The target was a BrnT family toxin from Alphaproteobacteria, with the sequence: MIFEWDANKAQINLEKHGVSFELATLIFEDIDRITVKDTRHDYGEERNIILGQVVGRVLVVVTTERDTTQTIRIISARKANKREGRRYDDR

The starting antibody Fv, numbered sequentially along its heavy chain (HC) and light chain (LC), was: VH: QVQLVQSGAEVKKPGASVKVSCKASGYISTHVAFQWVRQAPGQGLEWMGEIFFDSRRVEYTENFKDRVTMTRDTSTSTVYMELSSLRSEDTAVYYCARSELFSPYGDNMEVWGQGTLVTVSS VL: DIQMTQSPSSLSASVGDRVTITCGASENIDNNLNWYQQKPGKAPKLLIYGASNLKDGVPSRFSGSGSGTDFTLTISSLQPEDFATYYCQNNDNVPITFGQGTKVEIK

The two are predicted to dock like this:
Amino acid sequence: MIFEWDANKAQINLEKHGVSFELATLIFEDIDRITVKDTRHDYGEERNIILGQVVGRVLVVVTTERDTTQTIRIISARKANKREGRRYDDR
Amino acid sequence: QVQLVQSGAEVKKPGASVKVSCKASGYISTHVAFQWVRQAPGQGLEWMGEIFFDSRRVEYTENFKDRVTMTRDTSTSTVYMELSSLRSEDTAVYYCARSELFSPYGDNMEVWGQGTLVTVSS
Amino acid sequence: DIQMTQSPSSLSASVGDRVTITCGASENIDNNLNWYQQKPGKAPKLLIYGASNLKDGVPSRFSGSGSGTDFTLTISSLQPEDFATYYCQNNDNVPITFGQGTKVEIK
């Protein structure tokens, strides 16, 4: 897997949510992660919303897939709230 | 643009049931939850529960779990809330609301229906 | 269940006033706190999500702050259209709970 992101958006996300995009990439190591496709397109771009465990915490990571085989763009990352964490735990 | 249109006002007697509909129109994702929130006259907001549109899974508050049933019809993009064994204190405006599941901004009730007045006359 | 307690229950203010409404949660909800505005006969309208983020289209005179258990909604310069009831909402866990509301009235 190849990860990419806008560096300015990564910094804003870290300040706002306390989650680095580097840390967010580890969500793909969670074999039990939940992936939800968001088929709504404002700009011709589909998003994946991923709920998964990273270093003992449940995160919500939003990504897009690009045209090449393994490039994943990270758009945002945050901690899950308790009800989102429960949905992950009840998987 | 998603809009939620609810069924019209109802007048019921104690002991009856009411079924309120909430139809979503416009663009809709399947990864949504619909919430029901009521407001008695002059009172605050009371969350009754939610239904997940894709799975049909429901969550009810303890206060309503024995009297409320939430259902959905994917073919018409409509959710329903049925409240049984009505009492005068169930007189309220019943709102439906919609949230995107796992939004990057959180699961927020961003879109609300216009409300449905249910009057339970003693 | 997470109890949400707003203060004050009501207030009277003049156009141009700075208005502050507080909301306390009975347990830590991190930043999972939303604010709503409701006018008579209308559905609630989401103003602020995640404690401090303005929803698109909400005027910049509205701001939110706080985390954990203590949260604040501020209207920096009250306008005529801001006379309404304001609710905070636990967005962390079910059951979803609201504060009792704060009615902002014209003086």

All structures and outcomes described here were predicted by a model, and none was tested experimentally.

The first step changed HC Glu50 to Lys and LC Asp92 to Gly. The glutamate had formed a salt bridge with target Arg87; the aspartate had formed one with target Lys82, alongside backbone hydrogen bonds to Lys82 and Arg83. Judged against the starting design, the variant's predicted hold on the target was far looser. No reliable pose emerged, but removing acids and adding a lysine probably suited this basic surface poorly. The starting sequence remained the working design.

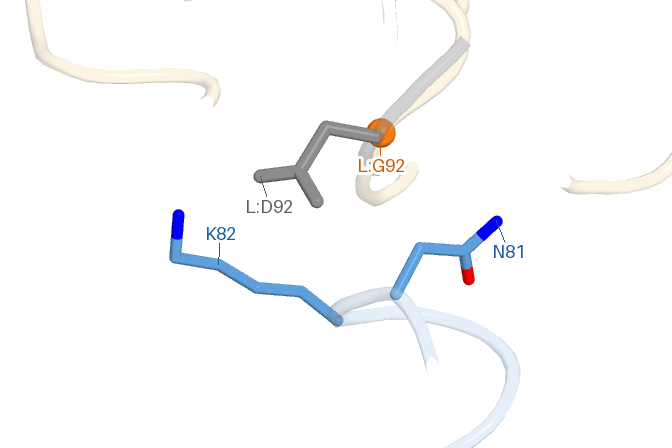
LC Asp92 to Gly near target Asn81 and Lys82, overlaid on the earlier pose, with the old residue gray, the new orange and the target's residues blue. Only one of the repeated predictions is pictured each time, with dashes for its possible hydrogen bonds; the text goes by what most predictions agree on, which may be fewer bonds.

Next came HC Glu100 to Gln and HC Gly106 to Arg. The glutamate had paired with target Arg40, and the glycine had grazed target Arg78. In the predictions, this set roughly matched the working design and was not kept. The glutamine had no stable partner and the arginine lay near the like-charged target Arg40, suggesting that charge pairing there mattered little.

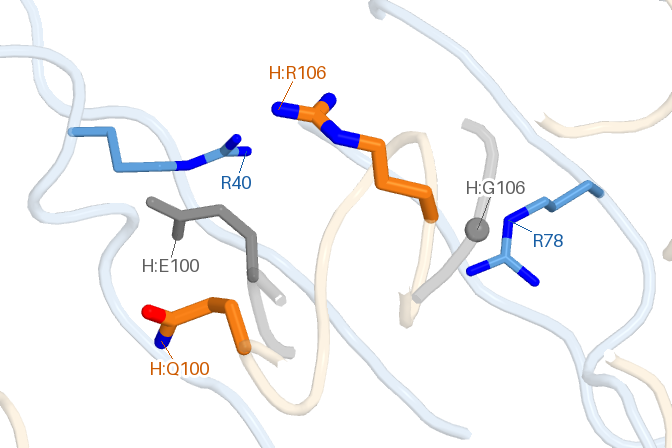
HC Gly106 to Arg and HC Glu100 to Gln, with target Arg40 and Arg78.

The third step combined HC Tyr27 to Gly, removing a contact with target Arg40, and LC Asp92 to Thr, beside target Lys82 and Arg83. The model suggested that these substitutions hindered recognition. The threonine only skimmed those neighbours, the pose shifted, and HC Ser103 lost its backbone hydrogen bond to target Arg78. Disturbed backbone bonding at LC position 92 may have been responsible, as may the missing tyrosine.

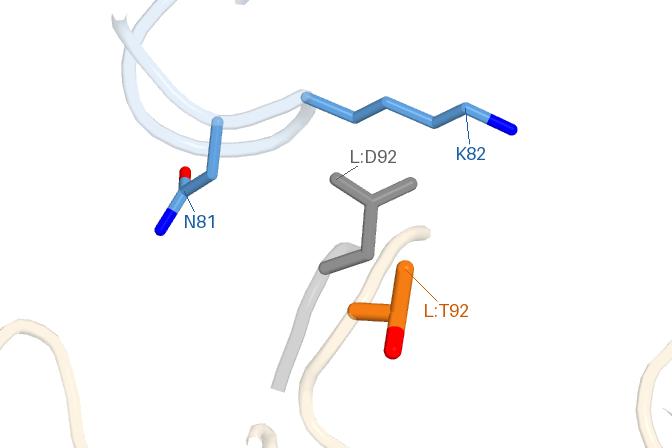
LC Asp92 to Thr, with target Asn81 and Lys82.

The fourth step changed HC Asp107 to Glu, LC Asn31 to Tyr and LC Ile96 to Leu. The aspartate had engaged target Arg83 and Arg87 near Glu84, the asparagine had no lasting contact, and the isoleucine had rested against target Arg83. The modelled hold was firmer, and this variant became the working design. HC Glu107 formed salt bridges with both arginines, and HC Glu50 gained one with target Arg83. The leucine preserved the packing, while the tyrosine found no partner. The longer acid's reach was the likeliest explanation, although it was not tested alone.

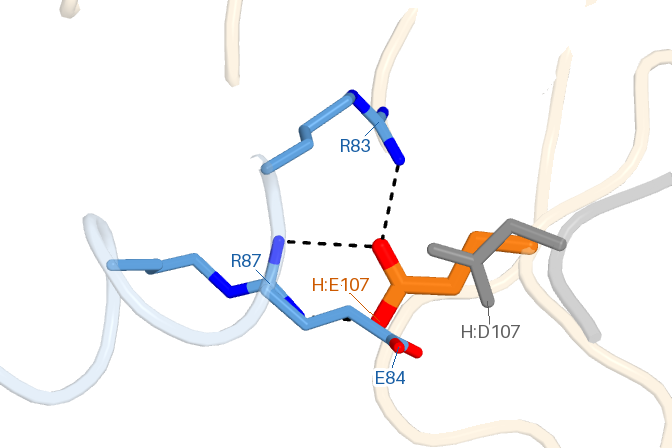
HC Asp107 to Glu, with target Arg83, Glu84 and Arg87.

HC Arg57 to Ile and LC Val94 to Arg followed, replacing a salt bridge to target Asp90 and packing against target Arg83, respectively. The pair was predicted to underperform the working design. The isoleucine made no lasting contact, and the new arginine approached target Arg86, where repulsion between positive charges plausibly contributed.

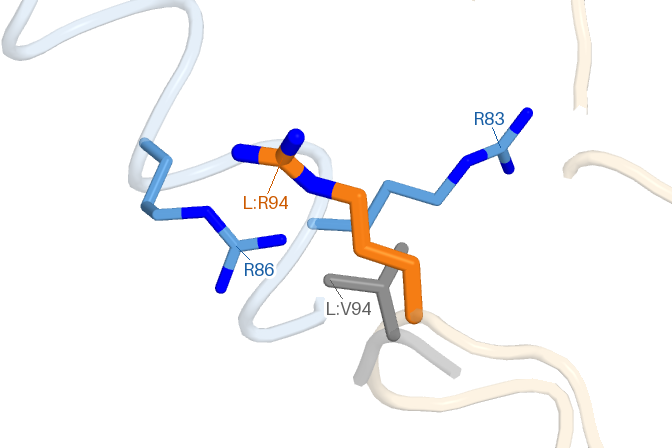
LC Val94 to Arg, with target Arg83 and Arg86.

The sixth step introduced HC His31 to Leu, HC Phe102 to Val and LC Asn32 to Leu. The histidine had touched target Val36, the phenylalanine had covered target Ile34, Val36, Ile49 and Leu51, and the asparagine had brushed target Asn81. The model indicated greatly hindered recognition. Both leucines packed against their predecessors' partners, but the valine reached only target Ile49 and Leu51, and LC Asp30 lost a salt bridge to target Lys79. Valine was perhaps too small to span the hydrophobic patch.

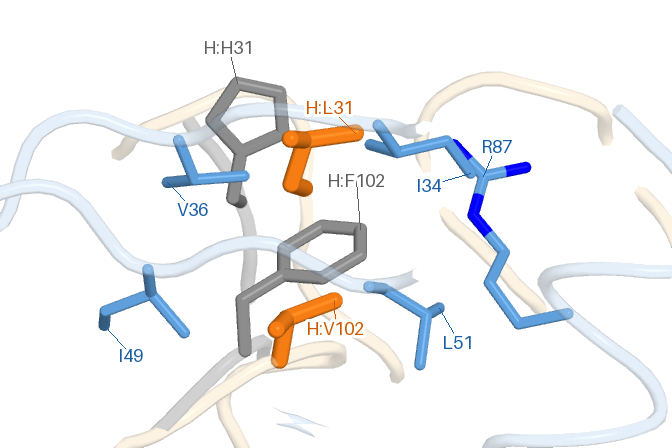
HC Phe102 to Val and HC His31 to Leu, with target Ile34, Val36, Ile49 and Leu51.

The seventh step paired HC Pro104 to Asp with LC Asp92 to Val. The proline had lain against target Ile49 and Val62, its backbone bonded to target Arg78, while the aspartate had held target Lys82 and Arg83. Relative to the working design, the computed hold was far looser. The pose shifted, and these positions retained only backbone bonds to target Arg78 and Arg83. An unpaired charge beside hydrophobic residues and the lost backbone bond to target Lys82 were both possible costs.

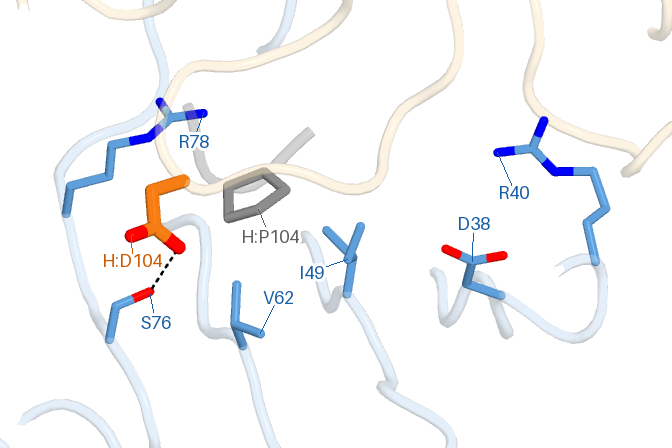
HC Pro104 to Asp, with target residues including Ile49, Val62, Ser76 and Arg78.

HC Ser103 to Asn was then tried with LC Asn32 to Arg. The serine's backbone had bonded to target Arg78, and the asparagine had lightly touched target Asn81. This set fell far below the working design in the predictions. Without a dependable pose, crowding at HC position 103 or repulsion of the added arginine could only be conjectured.

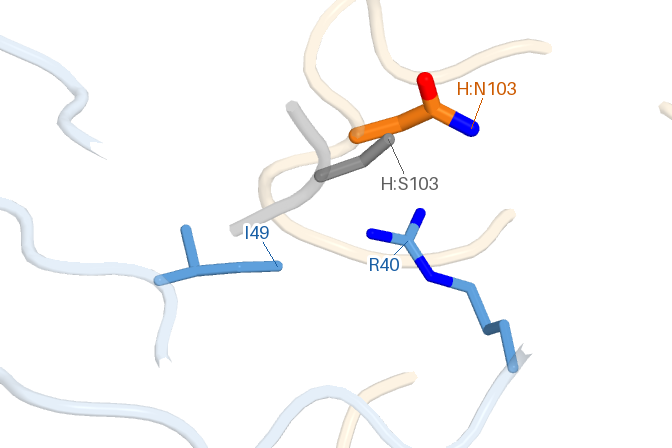
HC Ser103 to Asn, with target Arg40 and Ile49.

The ninth step changed HC Arg57 to His and HC Tyr105 to Thr. The arginine had paired with target Asp90, and the tyrosine had skimmed target Arg40 and His41. The model suggested essentially unchanged recognition, and the working design stood. The histidine lost the salt bridge and the threonine merely grazed target Arg78, so neither original side chain appeared essential.

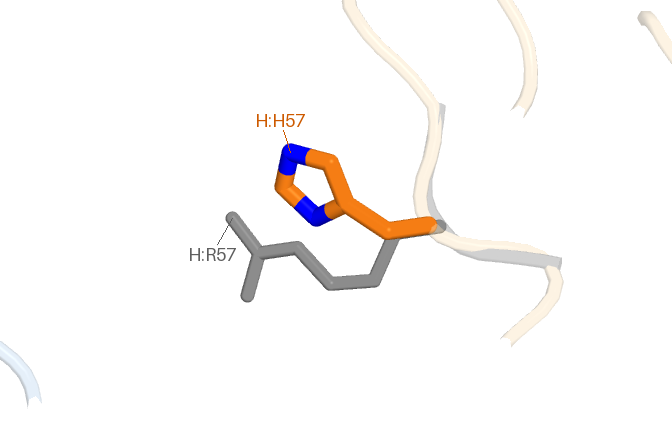
HC Arg57 to His, with the earlier binder overlaid on the new pose and no target residue near enough to draw.

The tenth step made the substitutions HC Arg57 to Lys, opposite target Asp90, and HC Pro104 to Glu, where the proline had contacted target Ile49, Val62 and Arg78. The predicted hold was firmer than the working design's, and both were carried forward. The lysine preserved the salt bridge. The glutamate kept the contacts with target Val62 and Arg78, adding a salt bridge to target Arg47 and a hydrogen bond to target Ser76. Its extra methylene group plausibly let it reach partners that aspartate had missed.

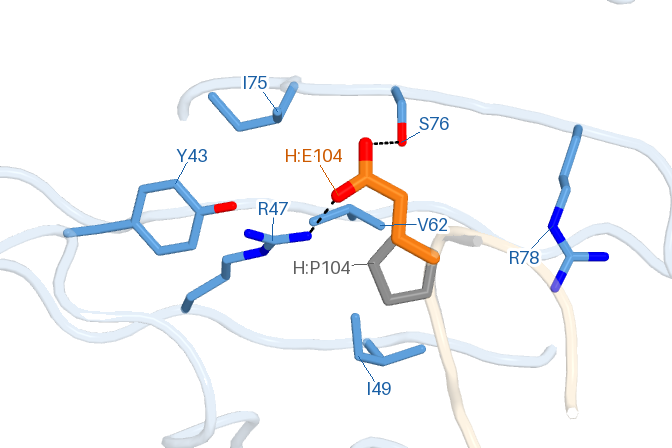
HC Pro104 to Glu, with target residues including Arg47, Val62, Ser76 and Arg78.

Next were HC Phe102 to Ile and LC Val94 to Ser. The phenylalanine had covered the hydrophobic patch and target Arg87, whereas the valine had scarcely met target Arg83 and Arg86. This set was predicted to outperform the working design and replaced it. The isoleucine still spanned the patch, and the serine hydrogen-bonded to target Arg83 and Arg86. HC Glu59 also gained a salt bridge to target Arg83, and HC Leu101 a backbone bond to target Arg87. The benefit probably came from adding polar bonds while preserving hydrophobic coverage.

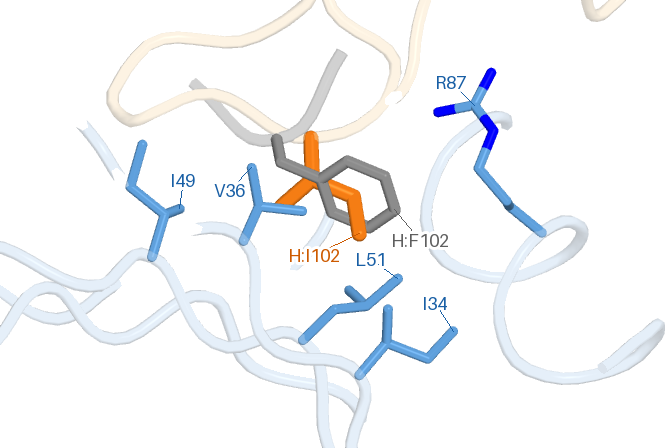
HC Phe102 to Ile, with target Ile34, Val36, Ile49, Leu51 and Arg87.

The twelfth step combined HC Glu59 to Val, HC Gly106 to Asn and LC Ser94 to Phe. The glutamate had paired with target Arg83, the glycine had brushed target Arg78, Asn81 and Glu84, and the serine had bonded to target Arg83 and Arg86. According to the model, recognition suffered. The new side chains offered only packing, among target Arg83, Glu84 and Arg86, and HC Glu107 lost its salt bridges. Packing seemed a poor replacement for polar bonds around these arginines.

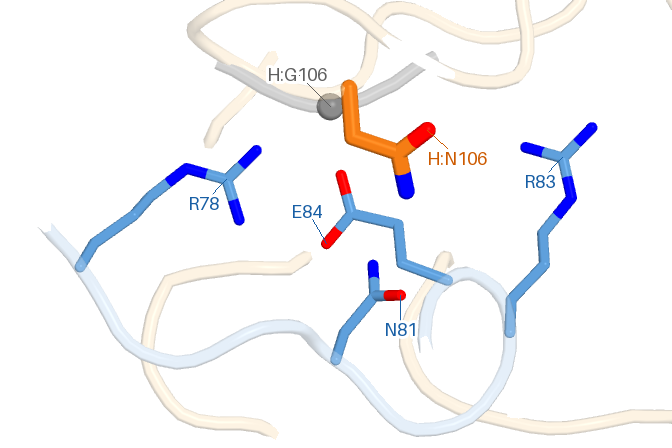
HC Gly106 to Asn, with target Arg78, Asn81, Arg83 and Glu84.

The thirteenth step changed LC Tyr31 to Ser, LC Asn93 to Asp and LC Ser94 to Val. The tyrosine had by then settled against target Lys16 and His17, the asparagine had contacted target Lys82 and Arg86, and the serine had bonded to target Arg83 and Arg86. Against the working design, the expected hold was far looser. Although the aspartate formed a salt bridge with target Arg86, the tyrosine's packing and the serine's bonds disappeared, and HC Glu59 and HC Glu107 parted from target Arg83 and Arg87, respectively. These losses apparently outweighed the gain.

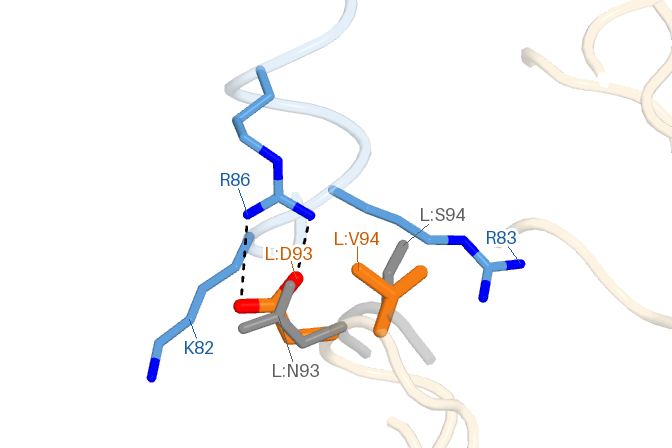
LC Asn93 to Asp and LC Ser94 to Val, with target Lys82, Arg83 and Arg86.

HC Glu107 to Asp and LC Asp30 to Trp came next. The glutamate had bridged target Arg83 and Arg87, and LC Asp30 had grazed target Lys79. In the predictions, the pair underperformed the working design. Both new residues kept those contacts, but LC Tyr31 lost target His17 and LC Asn32 lost target Asn81. The direct contacts did not explain the result; the tryptophan may have disturbed its neighbours.

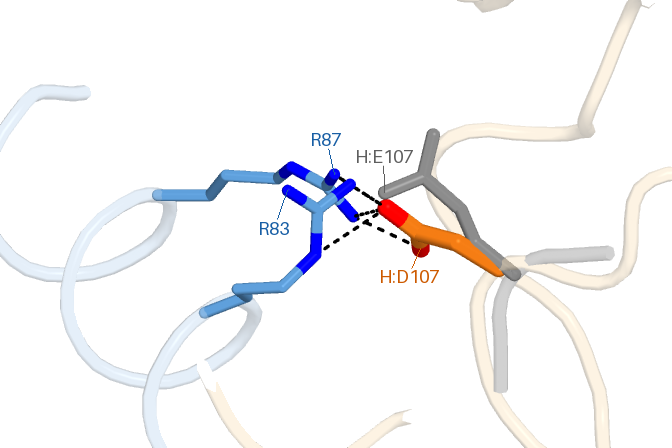
HC Glu107 to Asp, with target Arg83 and Arg87.

The fifteenth step introduced LC Asp30 to Gly and LC Asp92 to Tyr, removing a faint contact with target Lys79 and a salt bridge to target Lys82. The model suggested little effect on recognition, and neither was retained. The glycine had no stable contact, while the tyrosine lay against target Asn81 and Lys82 and kept the backbone bonds to Lys82 and Arg83. Those bonds therefore seemed more important than the charge.

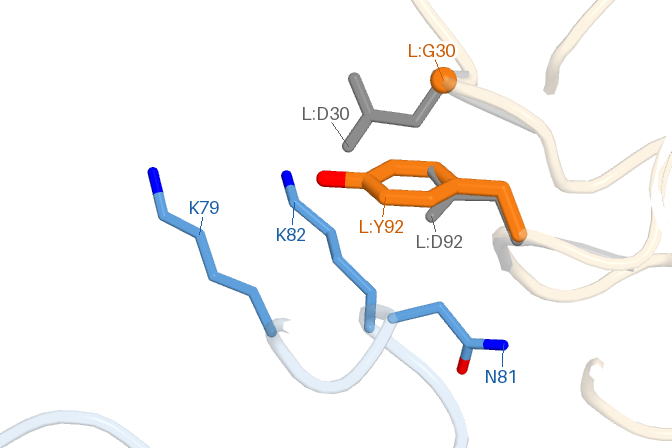
LC Asp92 to Tyr and LC Asp30 to Gly, with target Lys79, Asn81 and Lys82.

HC Leu101 to Met was then paired with HC Asn108 to Phe. The leucine had held target Arg87 through packing and a backbone bond, and the asparagine had lacked a partner. The modelled hold was neither firmer nor looser, so the working design stayed. Methionine reproduced the leucine's contacts and phenylalanine only brushed target Arg40, which probably explained the similarity.

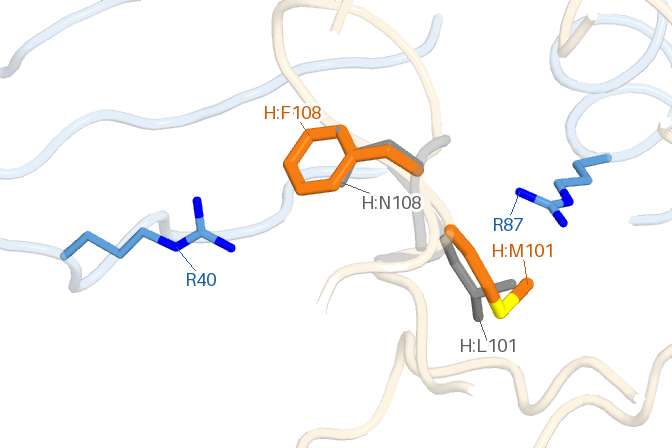
HC Leu101 to Met and HC Asn108 to Phe, with target Arg40 and Arg87.

The seventeenth step combined HC Glu110 to Asp, at a position without lasting contact, and LC Asp92 to Tyr, where the aspartate had held target Lys82 and Arg83. The set was predicted to roughly match the working design and was not adopted. The new aspartate paired with target Arg40, again suggesting little reward there, and the tyrosine once more traded a salt bridge for packing with its backbone bonds intact.

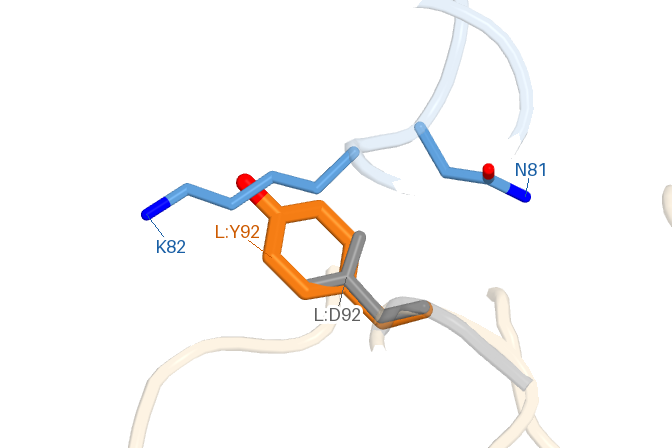
LC Asp92 to Tyr, with target Asn81 and Lys82.

The eighteenth step changed HC Ser103 to Leu, LC Tyr31 to Trp and LC Ser94 to Leu. HC Ser103 had bonded to target Arg78, the tyrosine had rested on target Lys16 and His17, and LC Ser94 had bonded to target Arg83 and Arg86. The model indicated poorer recognition. HC Leu103 kept the backbone bond, but the tryptophan touched only target His17, LC Leu94 merely packed against target Arg86, and HC Glu59 lost its salt bridge. The missing hydroxyl at LC position 94 was a likely contributor.

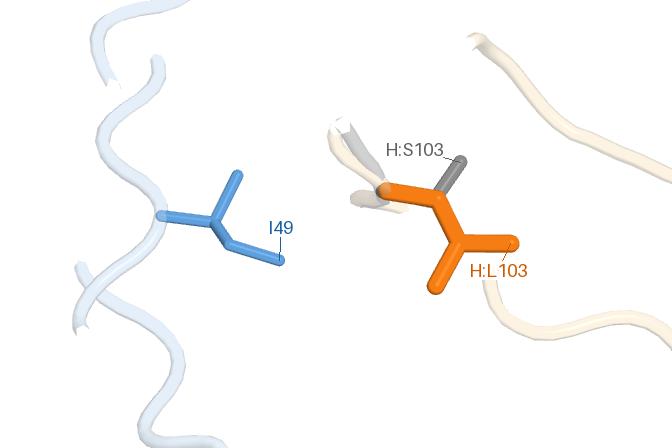
HC Ser103 to Leu, with target Ile49.

The best design overall came from the eleventh step and was predicted to bind far better than the start. It carried HC Lys57, Ile102, Glu104 and Glu107 with LC Tyr31, Ser94 and Leu96: VH: QVQLVQSGAEVKKPGASVKVSCKASGYISTHVAFQWVRQAPGQGLEWMGEIFFDSRKVEYTENFKDRVTMTRDTSTSTVYMELSSLRSEDTAVYYCARSELISEYGENMEVWGQGTLVTVSS VL: DIQMTQSPSSLSASVGDRVTITCGASENIDYNLNWYQQKPGKAPKLLIYGASNLKDGVPSRFSGSGSGTDFTLTISSLQPEDFATYYCQNNDNSPLTFGQGTKVEIK

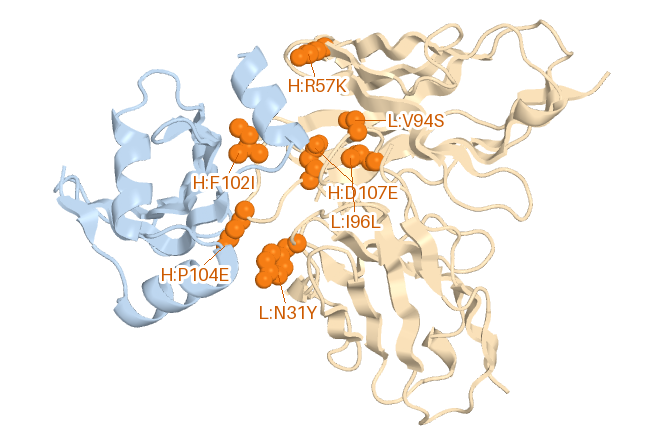
The final complex, with the target pale blue, the binder pale orange and side chains differing from the start as orange spheres.

Because substitutions were always tried together, individual preferences remained inferences. The predictions favored acids at HC positions 50, 59 and 107, around target Arg83 and Arg87, and a small hydrogen-bonding residue at LC position 94, facing target Arg83 and Arg86. On the target's strands, they favored a hydrophobic side chain at HC position 102 large enough to span Ile34, Val36, Ile49 and Leu51, and a glutamate at HC position 104 reaching target Arg47 and Ser76. Backbone bonds from HC Ser103 and LC position 92 supported the interface, as did LC Tyr31 against target Lys16 and His17 and LC Asn32 against target Asn81.

The predictions disfavored variants that placed positive charge near target Arg83, Arg86 and Arg87, put hydrophobic residues at LC position 94, shrank HC position 102 to valine or enlarged HC Ser103. At LC position 92, tyrosine was tolerated in place of aspartate, whereas variants with glycine, threonine or valine fared poorly.